An arginine on a strand of deoxycytidylate deaminase, our target, offers a positive charge at a site otherwise built largely of loops and helices. The binder is a nanobody. Every structure and binding effect described here is computed rather than measured.

Target sequence: MLSQTYMQIAYLIAKNSKCVSWKVGALIEKDGRIISTGFNGTPAGQVNCSCHAHKSGWLDDDGKMIPEKRPEHSAWSQKNEIHAELNAILFAARNGVSIEGASMWCTASPCPDCAKAIANSGIKHLYYCDTYDRNGGRDWADILDKADITVTRIPKALLTDLKGIDNG

Starting nanobody: ELQLVESGGGLVQAGGSLTVSCAASGDDFSSYTMGWSRQAPGKERELVAEIDRSGGIYYADTVKGRFTISRDNAKNTLYLQMNSLKPEDTAMYYCAATRYDGGEVDDEHWGQGTQVTVSG

Numbering is sequential along each chain, not by antibody convention. Residues cited from 47 to 104 are the binder's, and all others are the target's.

The arginine, Arg153, forms salt bridges with Glu50 and Asp52 of the nanobody's CDR2 loop. Nearby, Tyr58 and framework Leu47 rest on Pro155, while in CDR3 the backbone of Gly103 hydrogen-bonds to Lys156. Each trial alters the template, meaning the best design so far.

Problem: What follows from changing aspartate 52 to tryptophan, tyrosine 58 to phenylalanine and glycine 103 to glutamine?

Solution: Predicted affinity falls sharply. No reliable pose emerges. Losing the Asp52 salt bridge and hydrogen bonds to Tyr128 and Thr131 is a plausible cause, but the substitutions cannot be separated.

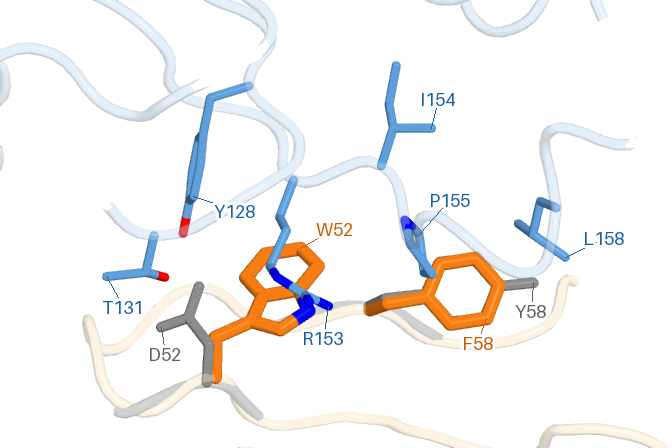
Aspartate 52 to tryptophan and tyrosine 58 to phenylalanine on the template's pose, with old side chains gray, new ones orange, and target residues including Arg153 and Pro155 blue. Only one of the repeated predictions is pictured each time, with dashes for its possible hydrogen bonds; only those that persist from model to model count as bonds in the text.

Problem: What about serine 54 to histidine, glycine 55 to asparagine and tyrosine 58 to arginine, all in CDR2?

Solution: The set is predicted to be strongly deleterious. The variant cannot be placed confidently, though arginine may be ill suited to nonpolar Pro155 and Leu158, which Tyr58 covers.

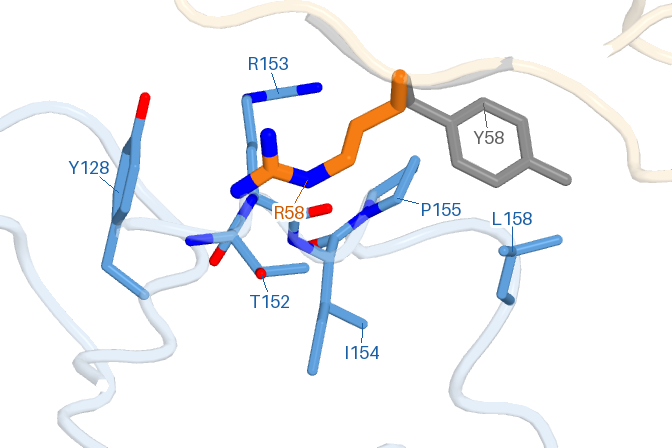
Tyrosine 58 to arginine on the template's pose, near Pro155 and Leu158.

Problem: In CDR3, how do tyrosine 100 to phenylalanine and glycine 103 to leucine fare?

Solution: Predicted affinity rises, and this becomes the template. Phe100 meets Asp130 and Lys156, where tyrosine had no steady partner. Leu103 keeps the backbone bond and adds packing against Tyr11, Ala14, Lys15 and Lys23. Either substitution may help by burying more surface.

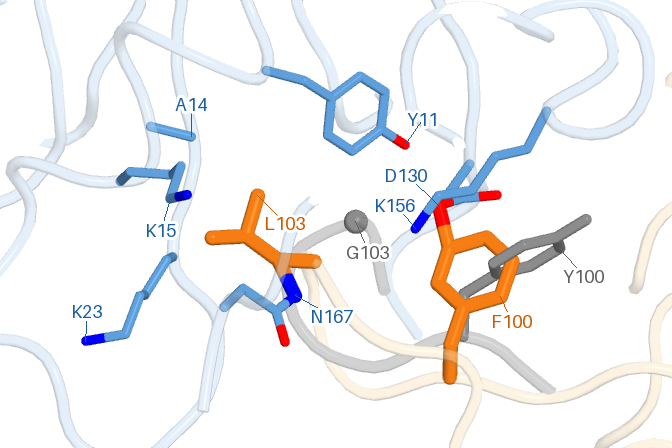
Glycine 103 to leucine and tyrosine 100 to phenylalanine in the new pose, near Tyr11, Asp130 and Lys156.

Problem: Does changing leucine 103 to valine matter?

Solution: The predicted effect is negative. Valine retains Tyr11, Lys23 and the backbone bond but loses Ala14 and Lys15, suggesting that its reach is too short.

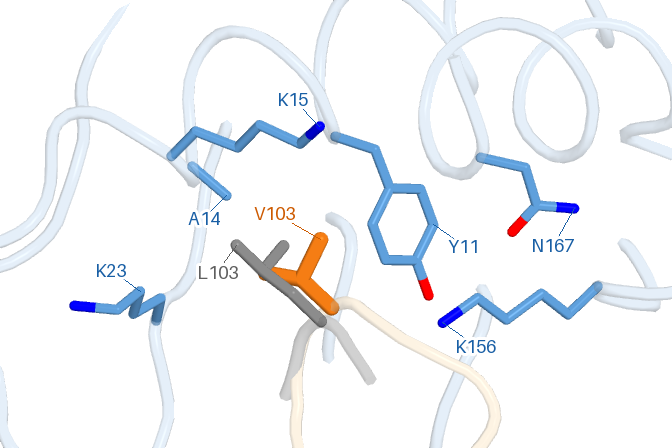
Leucine 103 to valine, with Tyr11, Ala14, Lys15 and Lys23.

Problem: Next door, what does glycine 102 to tryptophan do?

Solution: It is predicted to be beneficial and is carried forward. Glycine only grazes the target, whereas tryptophan lies against Tyr11, Lys15 and Leu162 and bonds through its backbone to Lys156. Its broad ring probably covers exposed nonpolar surface. The pose shifts, with Leu103 trading Lys15 and Lys23 for Lys156 and Leu159.

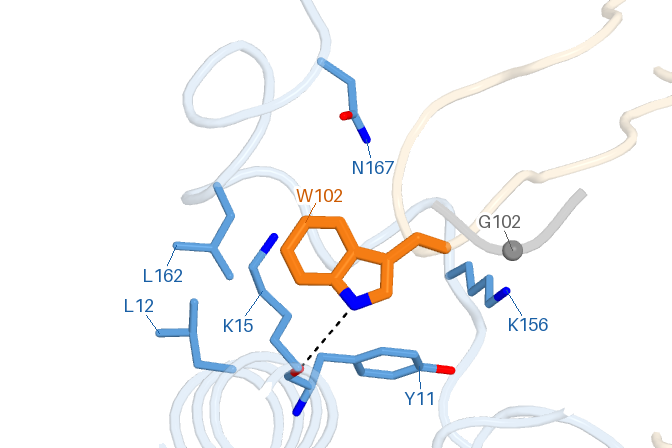
Glycine 102 to tryptophan in the new pose, beside Tyr11, Lys15 and Leu162.

Problem: Suppose we change serine 54 to glycine and glutamate 104 to aspartate?

Solution: Predicted affinity falls. Gly54 nearly loses touch with Thr131, and the pose moves. In CDR3, Asp104 gives up glutamate's hydrogen bond to the Gly164 backbone and its contact with Asn167, perhaps because it is one carbon shorter.

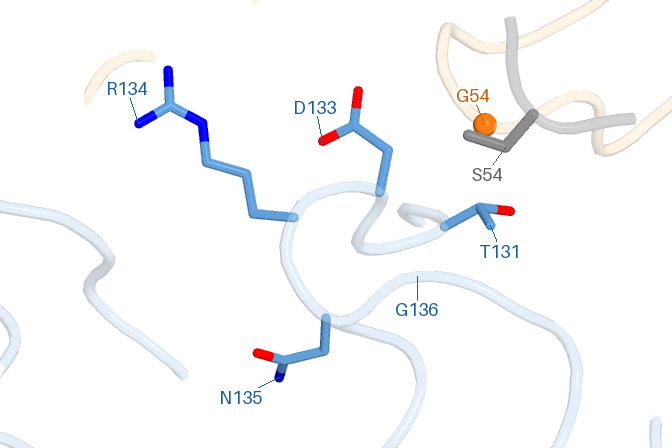
Serine 54 to glycine, near Thr131 and Asp133.

Problem: And serine 54 to glutamate, phenylalanine 100 to tyrosine and glutamate 104 to arginine?

Solution: The combination is predicted to be neutral, so the template stays. Glu54 still touches Thr131 but approaches the like charge of Asp133, Tyr100 keeps Lys156, and Arg104 loses the Gly164 bond. Trp102 gains Asn167, yet the contacts do not clearly explain the balance.

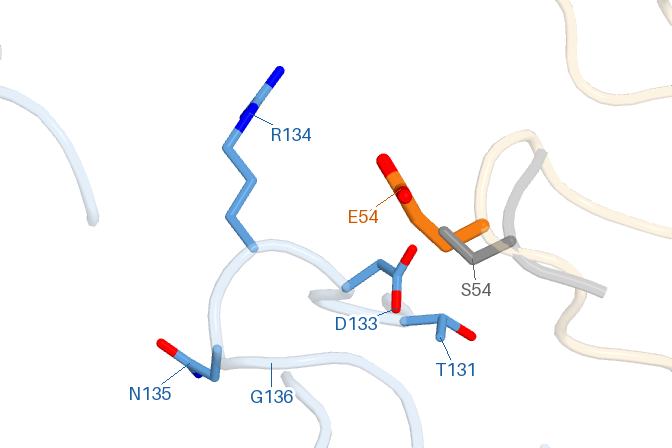
Serine 54 to glutamate, near Thr131 and Asp133.

Problem: What comes of tyrosine 58 to tryptophan, phenylalanine 100 to tyrosine and tryptophan 102 to glycine?

Solution: The predicted effect is negative. Positions 58 and 100 keep their partners, while Gly102 loses Tyr11, Lys15 and Leu162 as the pose shifts. The missing ring at 102 is the likeliest cause.

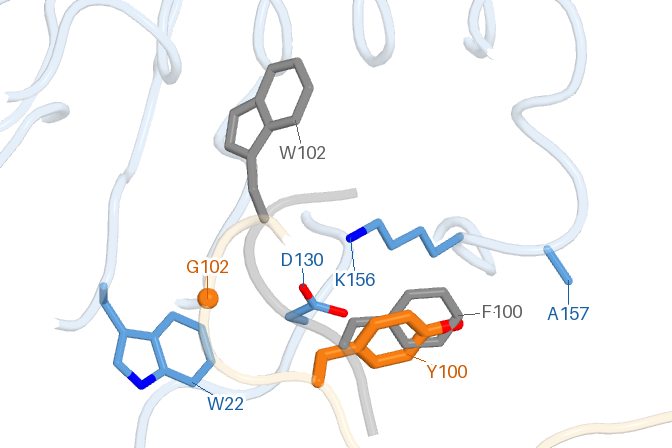
Tryptophan 102 to glycine and phenylalanine 100 to tyrosine in the new pose, near Trp22, Asp130 and Lys156.

Problem: How does the site respond to leucine 103 to tryptophan?

Solution: Predicted affinity falls steeply. Tryptophan keeps Tyr11 and reaches Leu162 but leaves Lys156 and Leu159, and the binder moves. A second bulky ring beside Trp102 may not fit the template's arrangement.

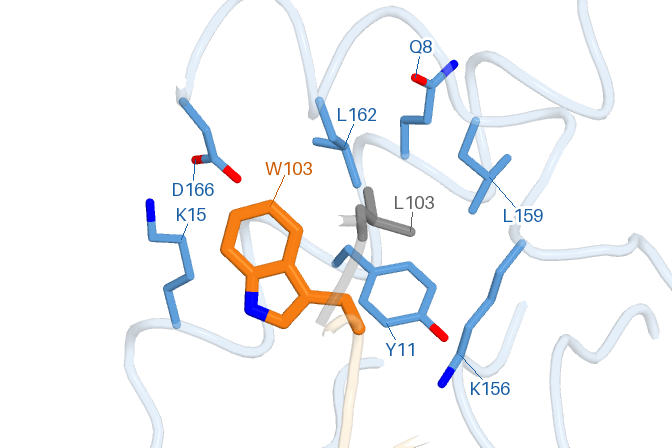
Leucine 103 to tryptophan, among Tyr11, Lys156, Leu159 and Leu162.

Problem: What if we pair tryptophan 102 to phenylalanine with leucine 103 to tyrosine?

Solution: This is predicted to be highly deleterious. With no trustworthy pose, we can only infer that shrinking one residue and enlarging its neighbour upsets their shared packing around Tyr11.

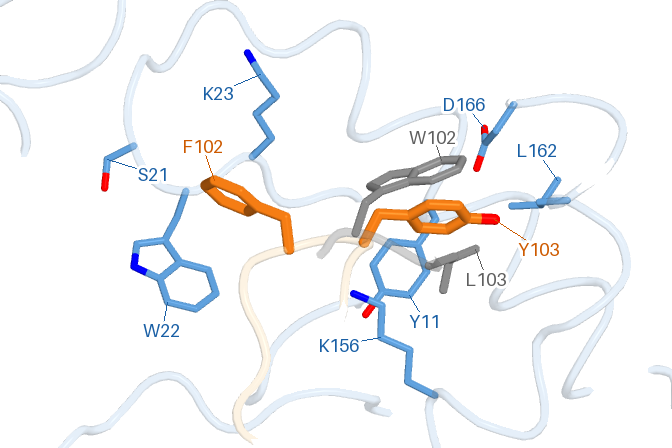
Tryptophan 102 to phenylalanine and leucine 103 to tyrosine, near Tyr11, Trp22 and Lys156.

Problem: Back in CDR2, what is the effect of aspartate 52 to glycine alone?

Solution: The predicted effect is strongly negative. The binding geometry becomes uncertain. Glycine has no carboxylate to pair with Arg153 or bond to Thr131, which probably accounts for the loss.

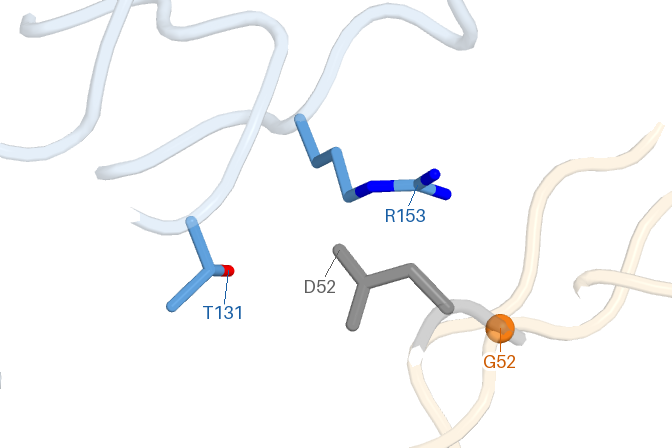
Aspartate 52 to glycine, beside Thr131 and Arg153.

Problem: In the same loop, what about glycine 56 to aspartate?

Solution: Predicted affinity falls a long way. Glycine lightly brushes Tyr128, Thr131 and Arg153, and the variant has no dependable pose. An acid near arginine looks attractive, but it may crowd the site or strain the loop.

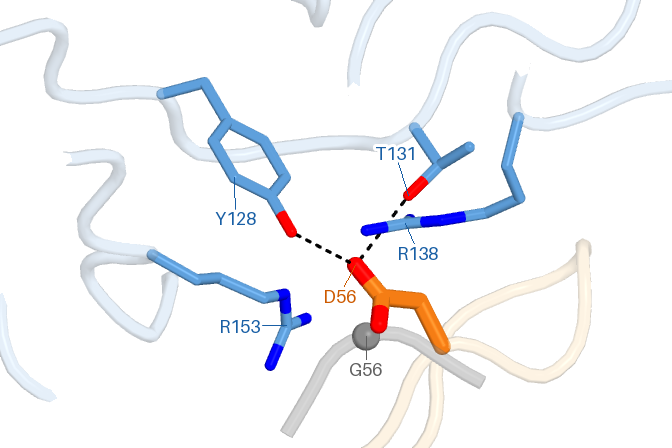
Glycine 56 to aspartate, near Tyr128, Thr131 and Arg153.

Problem: How do glutamate 50 to aspartate, serine 54 to glycine and phenylalanine 100 to tyrosine combine?

Solution: Together they are predicted to be beneficial, and all enter the template. Asp50 keeps the Arg153 salt bridge and adds Pro155, while Tyr100 gains a hydrogen bond to the Ala157 backbone. Gly54 scarcely meets Thr131, but Asp52 now bonds to that residue's backbone, and the Gly56 backbone bonds to Arg153. Smaller side chains may let CDR2 settle closer, although no single substitution can take the credit.

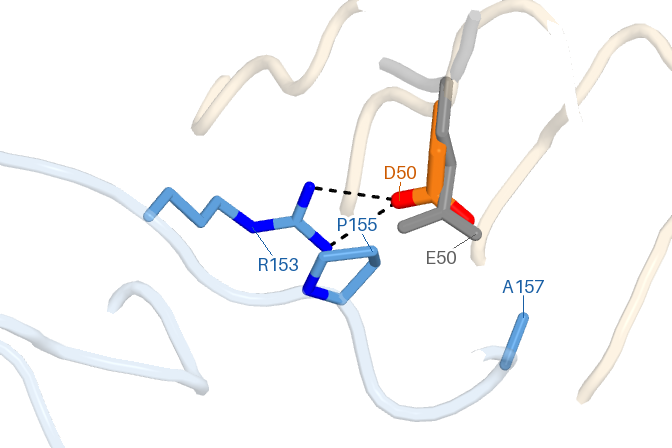
Glutamate 50 to aspartate, with Arg153, Pro155 and Ala157.

Problem: Where does aspartate 52 to serine lead?

Solution: Predicted affinity falls heavily. Serine keeps a hydrogen bond to Thr131 but loses Arg153, and distant Trp102 loses some contacts too. Polarity alone apparently cannot replace the charge.

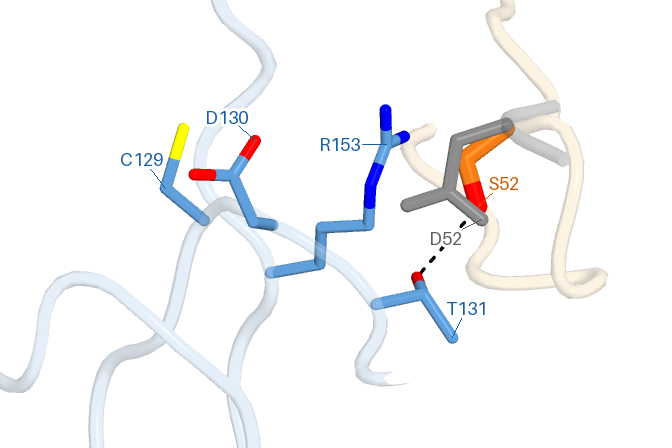
Aspartate 52 to serine, beside Thr131 and Arg153.

Problem: What should we expect from tyrosine 100 to aspartate?

Solution: The predicted effect is large and negative. Aspartate gains a salt bridge with Lys156, but loses the Ala157 bond and sits near Asp130 in a shifted pose. Repulsion and the lost ring plausibly outweigh the new ion pair.

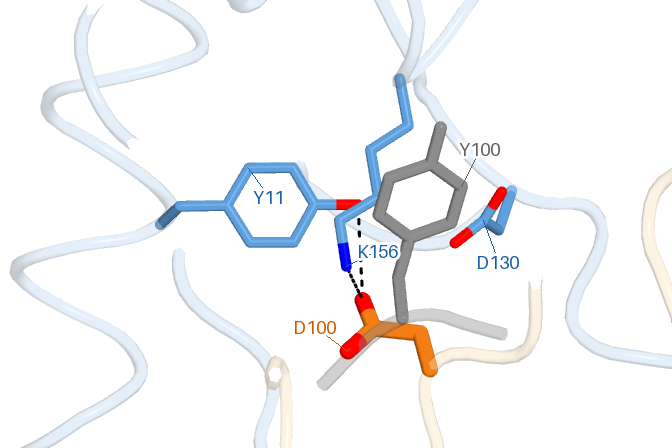
Tyrosine 100 to aspartate in the new pose, near Asp130 and Lys156.

Problem: What happens with glycine 56 to aspartate plus tyrosine 100 to valine?

Solution: The pair is predicted to be severely deleterious. No convincing pose results. The backbone bonds from Gly56 to Thr131 and Arg153 may be disrupted, and since Asp56 alone fares poorly, valine's share is unknown.

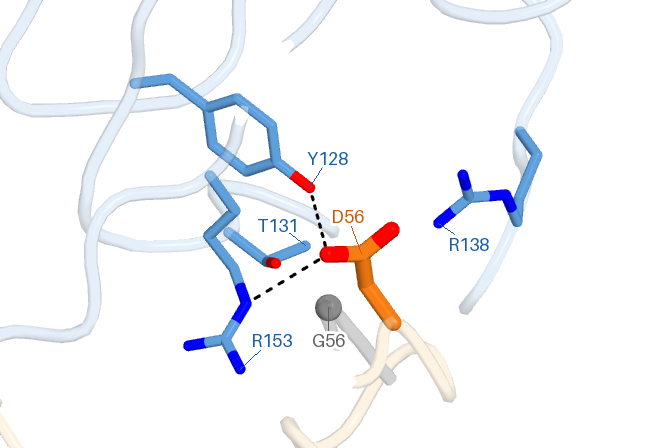
Glycine 56 to aspartate, with Thr131, Arg138 and Arg153.

The best design of the series is the template carrying glutamate 50 to aspartate, serine 54 to glycine, glycine 102 to tryptophan and glycine 103 to leucine, with position 100 back at its starting tyrosine. Its predicted affinity is far above that of the start, and its interface is modelled with confidence.

Final nanobody: ELQLVESGGGLVQAGGSLTVSCAASGDDFSSYTMGWSRQAPGKERELVADIDRGGGIYYADTVKGRFTISRDNAKNTLYLQMNSLKPEDTAMYYCAATRYDWLEVDDEHWGQGTQVTVSG

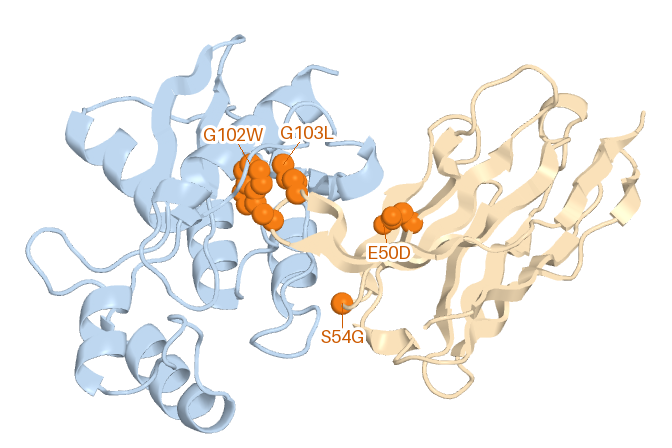
The final complex, with the target pale blue, the binder pale orange and side chains that differ from the start as orange spheres.

What, then, does this target want? Around Arg153, the predictions favor acids at binder positions 50 and 52, especially Asp52, which also bonds to Thr131. They favor keeping Gly56, with Tyr58 and Leu47 covering Pro155 and Leu158. Position 54 appears more permissive.

In CDR3, they favor tryptophan at 102 and leucine at 103 against the surface around Tyr11 and Leu162, with an aromatic ring at 100 along Lys156. Glu104 reaches the Gly164 backbone, though its contribution is never isolated. The predictions argue against removing the charge at 52, placing aspartate at 56 or 100, and giving 103 either a shorter side chain or a bulky ring.